# An 87-residue minibinder against a Knr4/Smi1-like protein

We began with a helical minibinder that laid its fourth helix across a loop-rich surface of its target, a Knr4/Smi1-like domain-containing protein from Actinomycetes. Every structure and binding change here was predicted by computation, and none was measured.

The target sequence: MNEIFEDGDFYTGPPLSVDMISRAEQALGLQLPSSYVAALSEKNGGVLKRRRFPTKFATSWAVDHFEIRALLGIGGKWGIDSSSGLGSADLIAEWGYPEIGVVICDMPSGGHDAVMLDYSESGPSGEPSVAYIDEDRVPRKVAGSFEEFLSRLVPCGPPI

The starting binder: MKRINLTEEQRELLREMFRRAVPYYKPKFLREYPRELLEALDSEEFAEVLTENGIGFAKRMLYTLASFFGKEAAELVDKIVEQLERQ

Predicted complex (target, then binder):
């Protein structure tokens, strides 16, 4: 089955195509990292099997981690470039996240905190880092790349 | 005034979703929301309580909860969101 995603099609967009990637990059004004695109190659978004990210600082979720629900795909209702009120631009505008890049996760907090690809140092055509955004809206670098971010996710406790 | 039209069956599904959500959320301030929704579910104030932190927050929280329950819950949340966005 899919290595990083739970079964089921909640959060899952249409099969990923080159045209969908190009449209998203044009709409967002940035180049998506190849590791993010690769993660979506067999399943275009979904609930992650490993949903906890350990931190050395306290978060609004816990003293030593935060949780994510899903990795957002590209295109469709749930994609990062969606204009349905569910995409990255909508989340940034609604929740006041810093305009450093792209929101790539759905959070169990409903939007209180966020995970973003952060292009503030790389520029829009460079390799972004991954930032965690909490109540103070000050980005905290949690990984140097999406590949690193994904590799550091660990299992969490039982779901609801 | 906002209104959410629910059948008895739909109301019972929401009740189960909110009841199960309370122990899931570790931060107190996130647990307050499903707890408040449970208290309001059978009242005329449900739509107001649901949207007190904005339609966006309500939408996000409802979809998160639906993702634990499956297709029937997802369809119910779609219908609730449609009603909210039309008002």
């Amino acid at each position: 089955m899919n290595e990083i995603f739970e079964d089921g099609d909640f959060y899952t967009g249409p099969p990923l195509s080159v045209d969908m990637i190009s449209r998203a990059e044009q709409a967002l004004g940035l180049q998506l990292p190849s590791s993010y695109v690769a993660a979506l190659s067999e399943k275009n978004g979904g609930v992650l099997k490993r949903r906890r990210f350990p931190t050395k600082f306290a978060t609004s979720w816990a003293v030593d981690h935060f949780e994510i629900r899903a990795l957002l795909g590209i295109g469709g209702k749930w994609g990062i470039d969606s204009s349905s009120g569910l995409g990255s631009a909508d989340l940034i505008a609604e929740w006041g996240y810093p305009e450093i890049g792209v929101v790539i996760c759905d959070m169990p907090s409903g939007g209180h905190d966020a995970v973003m690809l952060d292009y503030s140092e790389s520029g829009p055509s460079g390799e972004p880092s991954v930032a965690y955004i909490d109540e103070d809206r000050v980005p905290r670098k949690v990984a140097g790349s999406f590949e690193e971010f994904l590799s550091r996710l660990v299992p969490c406790g039982p779901p609801i | 005034m906002k209104r959410i039209n629910l059948t008895e069956e739909q109301r019972e599904l929401l009740r189960e979703m909110f009841r199960r959500a309370v122990p899931y959320y570790k931060p107190k301030f996130l647990r307050e929301y499903p707890r408040e929704l449970l208290e309001a579910l059978d009242s005329e104030e449900f739509a107001e309580v649901l949207t007190e932190n904005g339609i966006g927050f309500a939408k996000r929280m409802l979809y998160t909860l639906a993702s634990f329950f499956g297709k029937e819950a997802a369809e119910l949340v779609d219908k609730i969101v449609e009603q909210l966005e039309r008002q």

Along that fourth helix, the binder's Phe57 rested on the target's Trp95, and Arg60 formed a salt bridge with target Asp106. Further along, binder Tyr63, Ala66 and Ser67 gathered around target Phe10. In a second patch, binder Tyr24, Tyr25, Pro27 and Leu30 surrounded target Trp61. A script chose the replacements, and each step was made on the best design so far, which we will call the current lead.

## Phenylalanine 68 to tyrosine and alanine 74 to glycine

Phenylalanine 68 to tyrosine and alanine 74 to glycine, placed together in the starting design, shifted predicted binding favorably. Phe68, on the fourth helix, had lain against target Arg69, Pro159 and Ile160. Tyrosine kept only Arg69, although the other two returned in later models. On the fifth helix, losing the methyl group of Ala74 left little contact there with target Phe10. The hydroxyl may have suited a partly polar site, or Phe10 may have gained room, but we could not separate the two effects. Both replacements were carried forward.

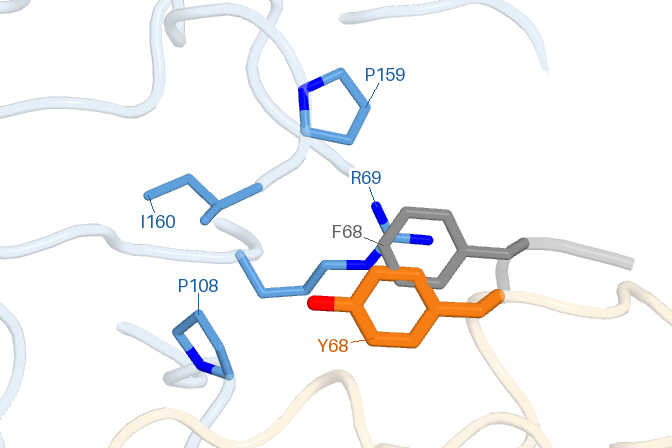
Phenylalanine 68 (gray) to tyrosine (orange), with target Arg69, Pro108, Pro159 and Ile160 in blue. Here and below, any dashes link polar atoms that lie close in one sampled model; the description keeps to bonds found in a majority of the models.

## Proline 27 to glutamine

In predicted binding, the proline 27 to glutamine variant was improved. This loop proline had leaned on target Ser60 and Trp61. Glutamine stayed against Trp61 and added a hydrogen bond to its backbone, while binder Leu30 regained contact with that tryptophan and Lys26 lost it. Proline has no hydrogen bond donor, so the new polar link was a plausible source of the gain. Gln27 joined the current lead.

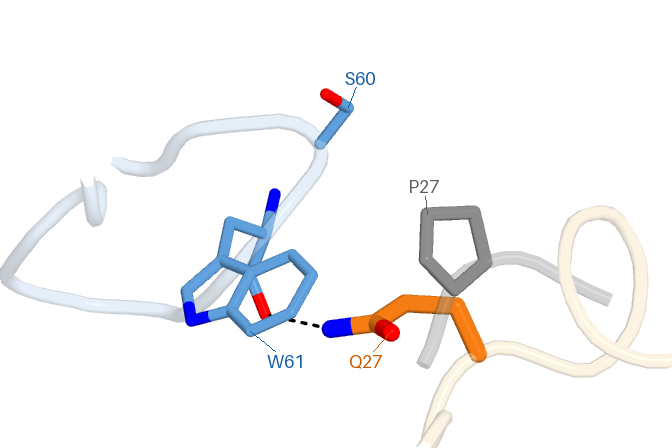
Proline 27 to glutamine, with target Ser60 and Trp61.

## Glycine 70 to alanine

The next step evaluated glycine 70 to alanine, and this binder was predicted to bind far more weakly than the current lead. Gly70 sat in the loop after the fourth helix, just grazing target Phe10. The variant could not be placed reliably, so we had no new contacts to read. Glycine can adopt backbone angles that strain other residues, and this turn may have needed them. Gly70 stayed.

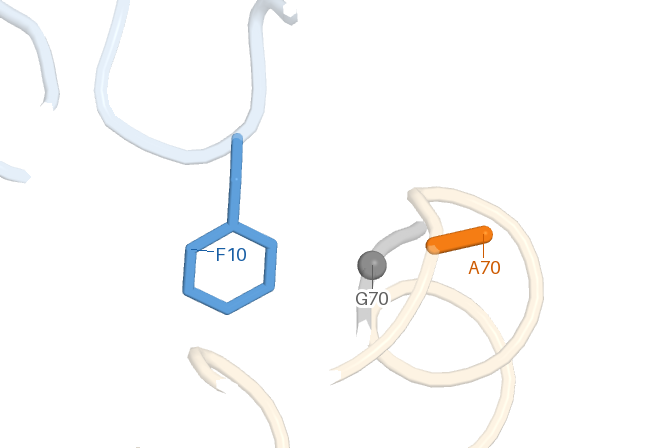
Glycine 70 to alanine, with target Phe10.

## Tyrosine 63 to methionine

After tyrosine 63 to methionine, the modelled interface was plausibly about as stable as before. From the fourth helix, tyrosine had hydrogen bonded to target Lys77 and lain against it, Trp78 and Leu86. Methionine kept Trp78 and reached target Phe10 and Tyr11 instead. Meanwhile, binder Arg60 switched its salt bridge from target Asp106 to Glu94. A flexible, nonpolar chain among aromatic rings apparently made up for what was lost. With no clear gain, the current lead kept tyrosine.

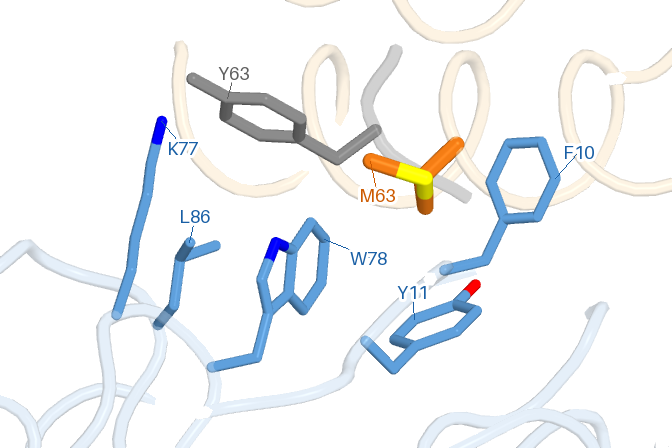
Tyrosine 63 to methionine, with target Phe10, Tyr11, Lys77, Trp78 and Leu86.

## Serine 67 to tyrosine

With serine 67 to tyrosine applied, binding was expected to be greatly reduced. This fourth-helix serine had nestled against target Phe10 and Tyr11, hydrogen bonding to Tyr11 and, through both side chain and backbone, to target Arg69. The variant gave no trustworthy pose. Tyrosine also has a hydroxyl, but carries it beyond a large ring, probably too far out for those bonds and with too much bulk for the space. Serine was retained.

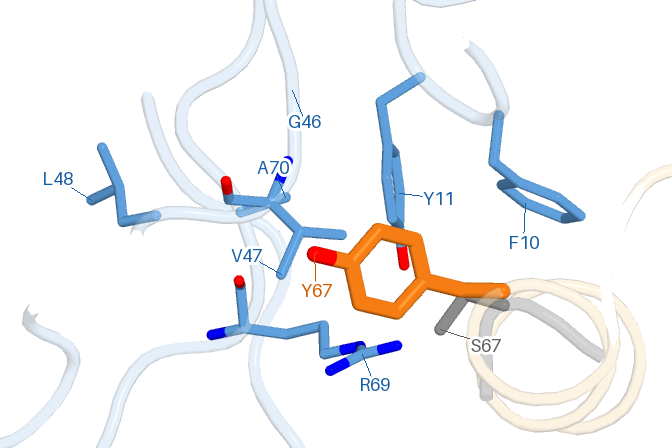
Serine 67 to tyrosine, overlaid on the earlier pose, with target residues including Phe10, Tyr11 and Arg69.

## Glycine 70 to isoleucine

Computed binding under glycine 70 to isoleucine was severely impaired. Where the loop glycine had only brushed target Phe10, the variant found no dependable arrangement on the target. Since a methyl group and a branched chain had both been costly, backbone shape or very tight space seemed the likely constraint. The current lead kept its glycine.

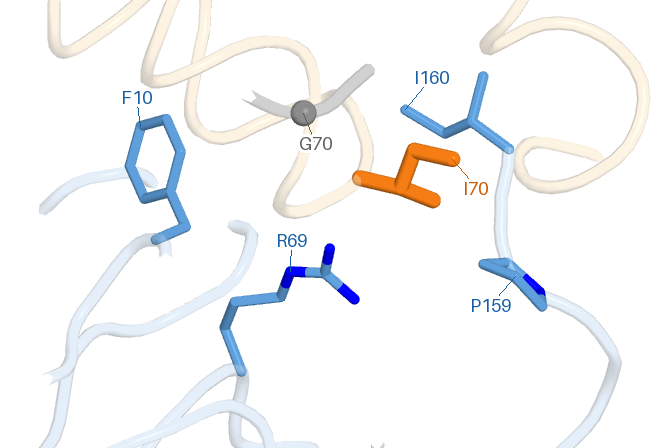
Glycine 70 to isoleucine, overlaid on the earlier pose, with target Phe10, Arg69, Pro159 and Ile160.

## Leucine 30 to glycine

Leucine 30 to glycine, placed in the current lead, shifted predicted binding sharply for the worse. From the second helix, leucine had covered target Trp61 and Ser109, and without it the binder's position became uncertain. Glycine removes that nonpolar surface and also tends to loosen helices, so either effect could have contributed. Leu30 remained.

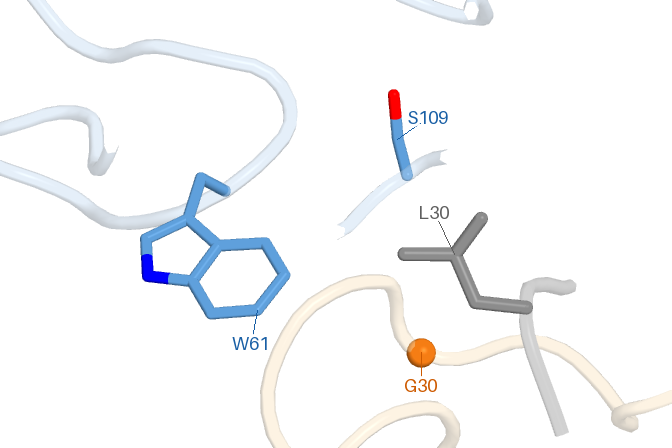
Leucine 30 to glycine, overlaid on the earlier pose, with target Trp61 and Ser109.

## Alanine 66 to tyrosine

As for modelled binding, the alanine 66 to tyrosine variant was badly impaired. Alanine's methyl group, on the fourth helix, had sat directly against target Phe10. You might imagine two rings stacking there, but no convincing complex emerged. The helix probably lay too close to Phe10 to admit another ring, and alanine was kept.

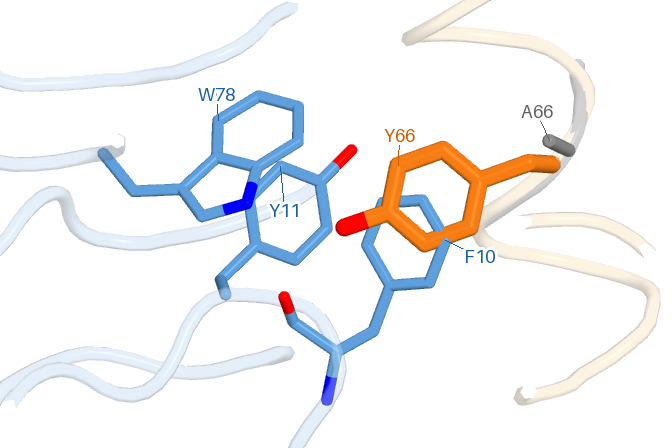
Alanine 66 to tyrosine, overlaid on the earlier pose, with target Phe10, Tyr11 and Trp78.

## Threonine 64 to glutamine and tyrosine 68 to glutamine

This step evaluated threonine 64 to glutamine with tyrosine 68 to glutamine, and the binder was predicted to bind much more weakly than the current lead. On the fourth helix, Gln64 preserved threonine's hydrogen bond to target Asp106 and its contact with Pro108, giving up Gly110 but bonding to the backbone of Met107. Gln68 scarcely reached target Arg69 and lost Pro159 and Ile160. Elsewhere, binder Tyr25 let go of target Trp61 and Pro108, and Arg60 traded Asp106 for Glu94. Lost packing may have outweighed the new bond, though neither replacement could be blamed alone. Both were dropped.

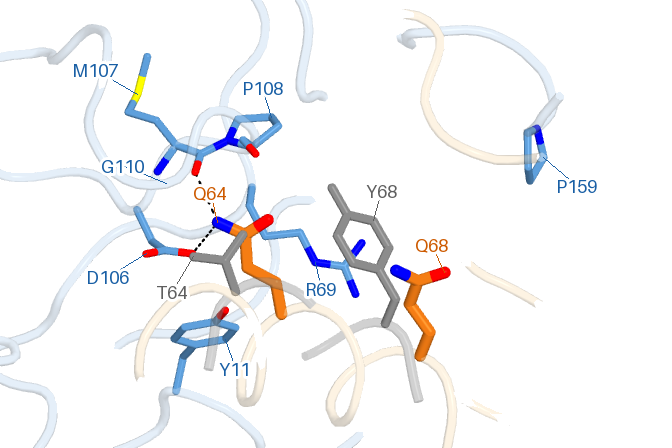
Threonine 64 and tyrosine 68 each to glutamine, with target residues including Arg69, Asp106, Met107 and Pro108.

## Glycine 74 to serine

After glycine 74 to serine, the computed interface was plausibly far less stable. Glycine had hardly met target Phe10, whereas serine pressed against it, and binder Tyr63 lost contact with target Leu86. Notice that the starting alanine had also touched Phe10. Perhaps the ring needed room, and a hydroxyl made a particularly poor neighbor, although these modest contact changes did not fully explain so large a loss. Gly74 stayed.

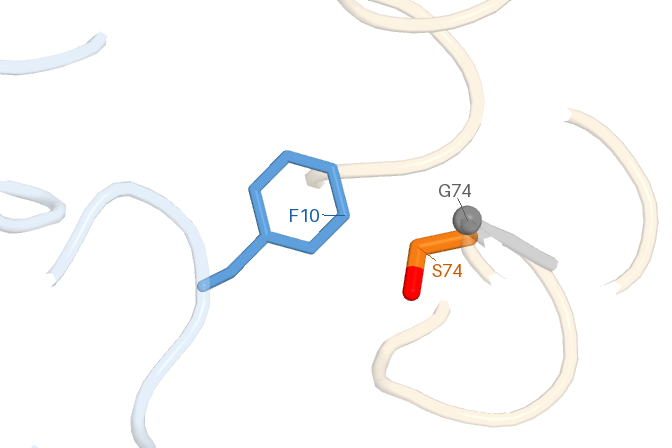
Glycine 74 to serine, with target Phe10.

## Phenylalanine 29 to tyrosine and tyrosine 68 to glutamine

With phenylalanine 29 to tyrosine and tyrosine 68 to glutamine applied, predicted binding was strongly reduced. Phe29, on the second helix, had rested on target His112, and Tyr68 on target Arg69, Pro159 and Ile160. The variant's placement was too uncertain to describe. Gln68 had now appeared in two large losses, which cast suspicion on removing that ring, but the hydroxyl added at position 29 might also have hurt. Neither replacement was kept.

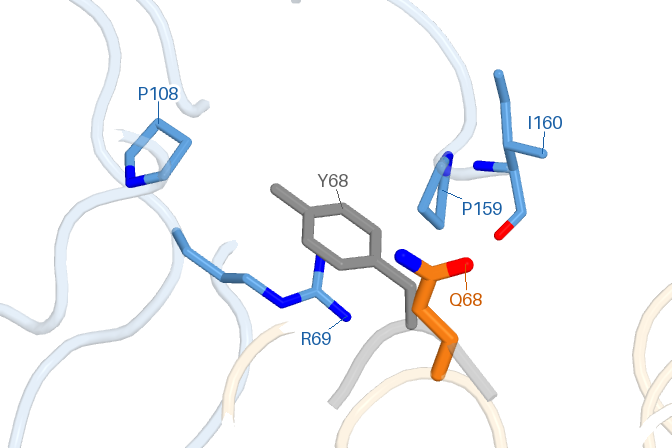
Tyrosine 68 to glutamine, with target Arg69, Pro108, Pro159 and Ile160.

## Tyrosine 68 to arginine and lysine 71 to aspartate

Modelled binding under tyrosine 68 to arginine and lysine 71 to aspartate was impaired. Arginine gave up the ring's packing and brought a positive charge near target Arg69. At position 71, on the fifth helix, lysine and aspartate alike only skimmed target Phe10. Binder Met61 gained contact with target Gly110. Repulsion and lost packing offered a reasonable explanation, although the aspartate's share was unknown. The pair was set aside.

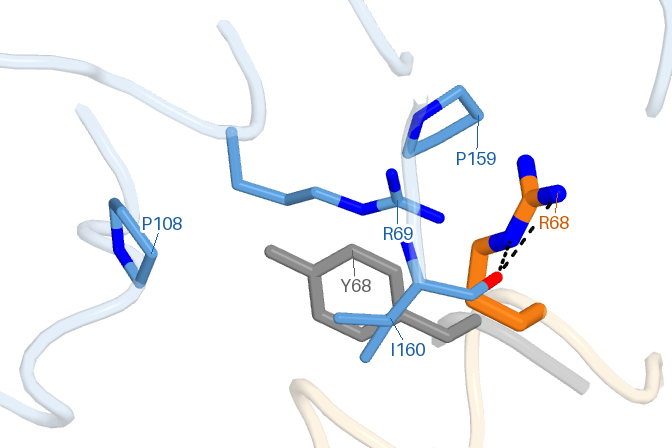
Tyrosine 68 to arginine, with target Arg69, Pro108, Pro159 and Ile160.

## Proline 23 to glutamate

Proline 23 to glutamate, placed in the current lead, moved predicted binding in a favorable direction. Neither residue made lasting contact with the target, so the contacts did not explain this. Proline interrupts helical hydrogen bonding, and glutamate may have steadied the first helix just before the binder's Tyr24 and Tyr25. Glu23 was carried forward.

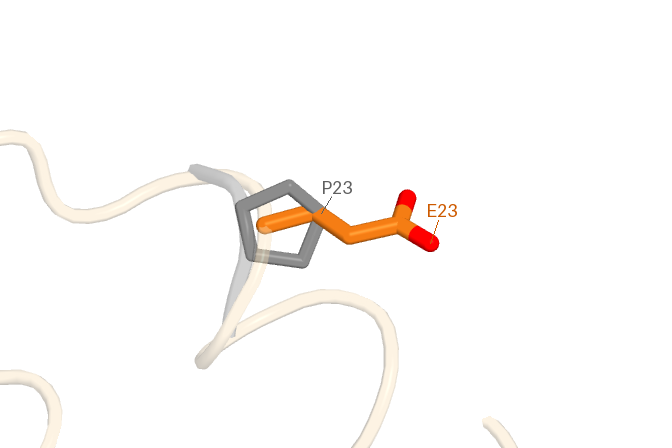
Proline 23 to glutamate, with no target residue near enough to be drawn.

## Aspartate 78 to glutamate

In computed binding, the aspartate 78 to glutamate variant was impaired. Both acids formed a salt bridge from the fifth helix to target Lys77. With the longer one, however, binder Tyr63 no longer lay against that lysine, and Arg60 exchanged target Asp106 and Trp95 for Glu94 and the Gly85 backbone. The extra methylene may have nudged the interface into a poorer fit. Aspartate stayed.

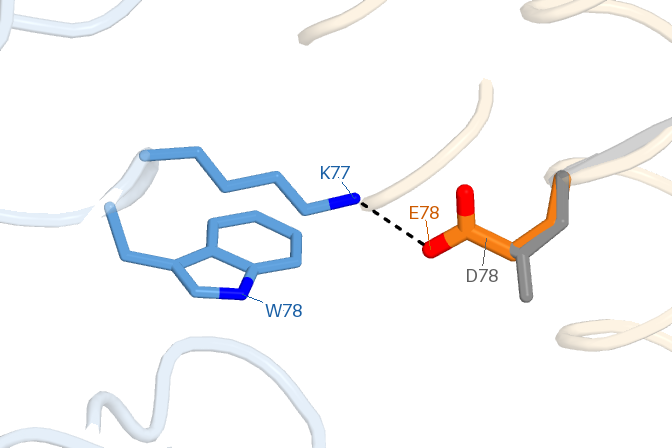
Aspartate 78 to glutamate, with the earlier binder overlaid on the new pose beside target Lys77 and Trp78.

## Aspartate 78 to isoleucine

When aspartate 78 to isoleucine was evaluated, the binder was predicted to bind far more weakly than the current lead. Isoleucine could not replace the salt bridge to target Lys77, and no reliable pose was found. Together with the glutamate result, this suggested that both charge and reach mattered. Asp78 was retained.

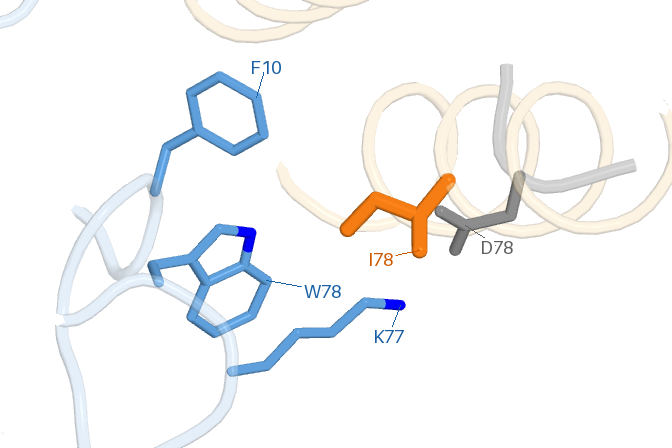
Aspartate 78 to isoleucine, with target Phe10, Lys77 and Trp78.

## The resulting design

The best design overall carried proline 23 to glutamate, proline 27 to glutamine, phenylalanine 68 to tyrosine and alanine 74 to glycine. Its interface was modelled with confidence, and its predicted binding was far better than that of the starting design.

Its sequence: MKRINLTEEQRELLREMFRRAVEYYKQKFLREYPRELLEALDSEEFAEVLTENGIGFAKRMLYTLASYFGKEAGELVDKIVEQLERQ

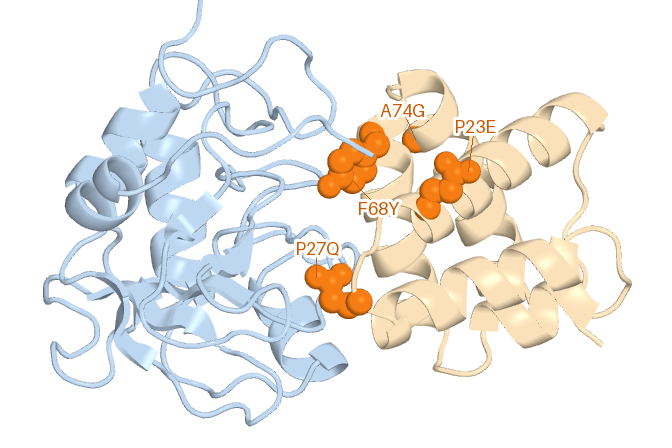
The final complex, with the target pale blue, the binder pale orange and the side chains that differ from the start as orange spheres.

## What this target wanted from a binder

So what did the predictions favor? Around target Phe10, they favored small binder residues: alanine at 66, a hydrogen-bonding serine at 67, and glycines at 70 and 74. Every enlargement tried at those positions was very costly. Binder position 63 was more forgiving, accepting tyrosine or methionine against target Trp78.

Around target Trp61, they favored leucine at binder position 30 and a glutamine at 27 that reached the target backbone, with glutamate preferred over proline at nearby 23. Opposite target Lys77, they favored the short acid Asp78 over a longer acid or a nonpolar chain. An aromatic ring at binder position 68 appeared preferable to glutamine or to a positive charge beside target Arg69, although that position was never changed alone.

Binder Tyr24, Tyr25, Phe29, Phe57, Arg60 and Thr64 also carried the modelled interface, but none was tested individually. Overall, the predictions favored keeping those contacts, covering Trp61, pairing Lys77 with aspartate and avoiding added bulk near Phe10.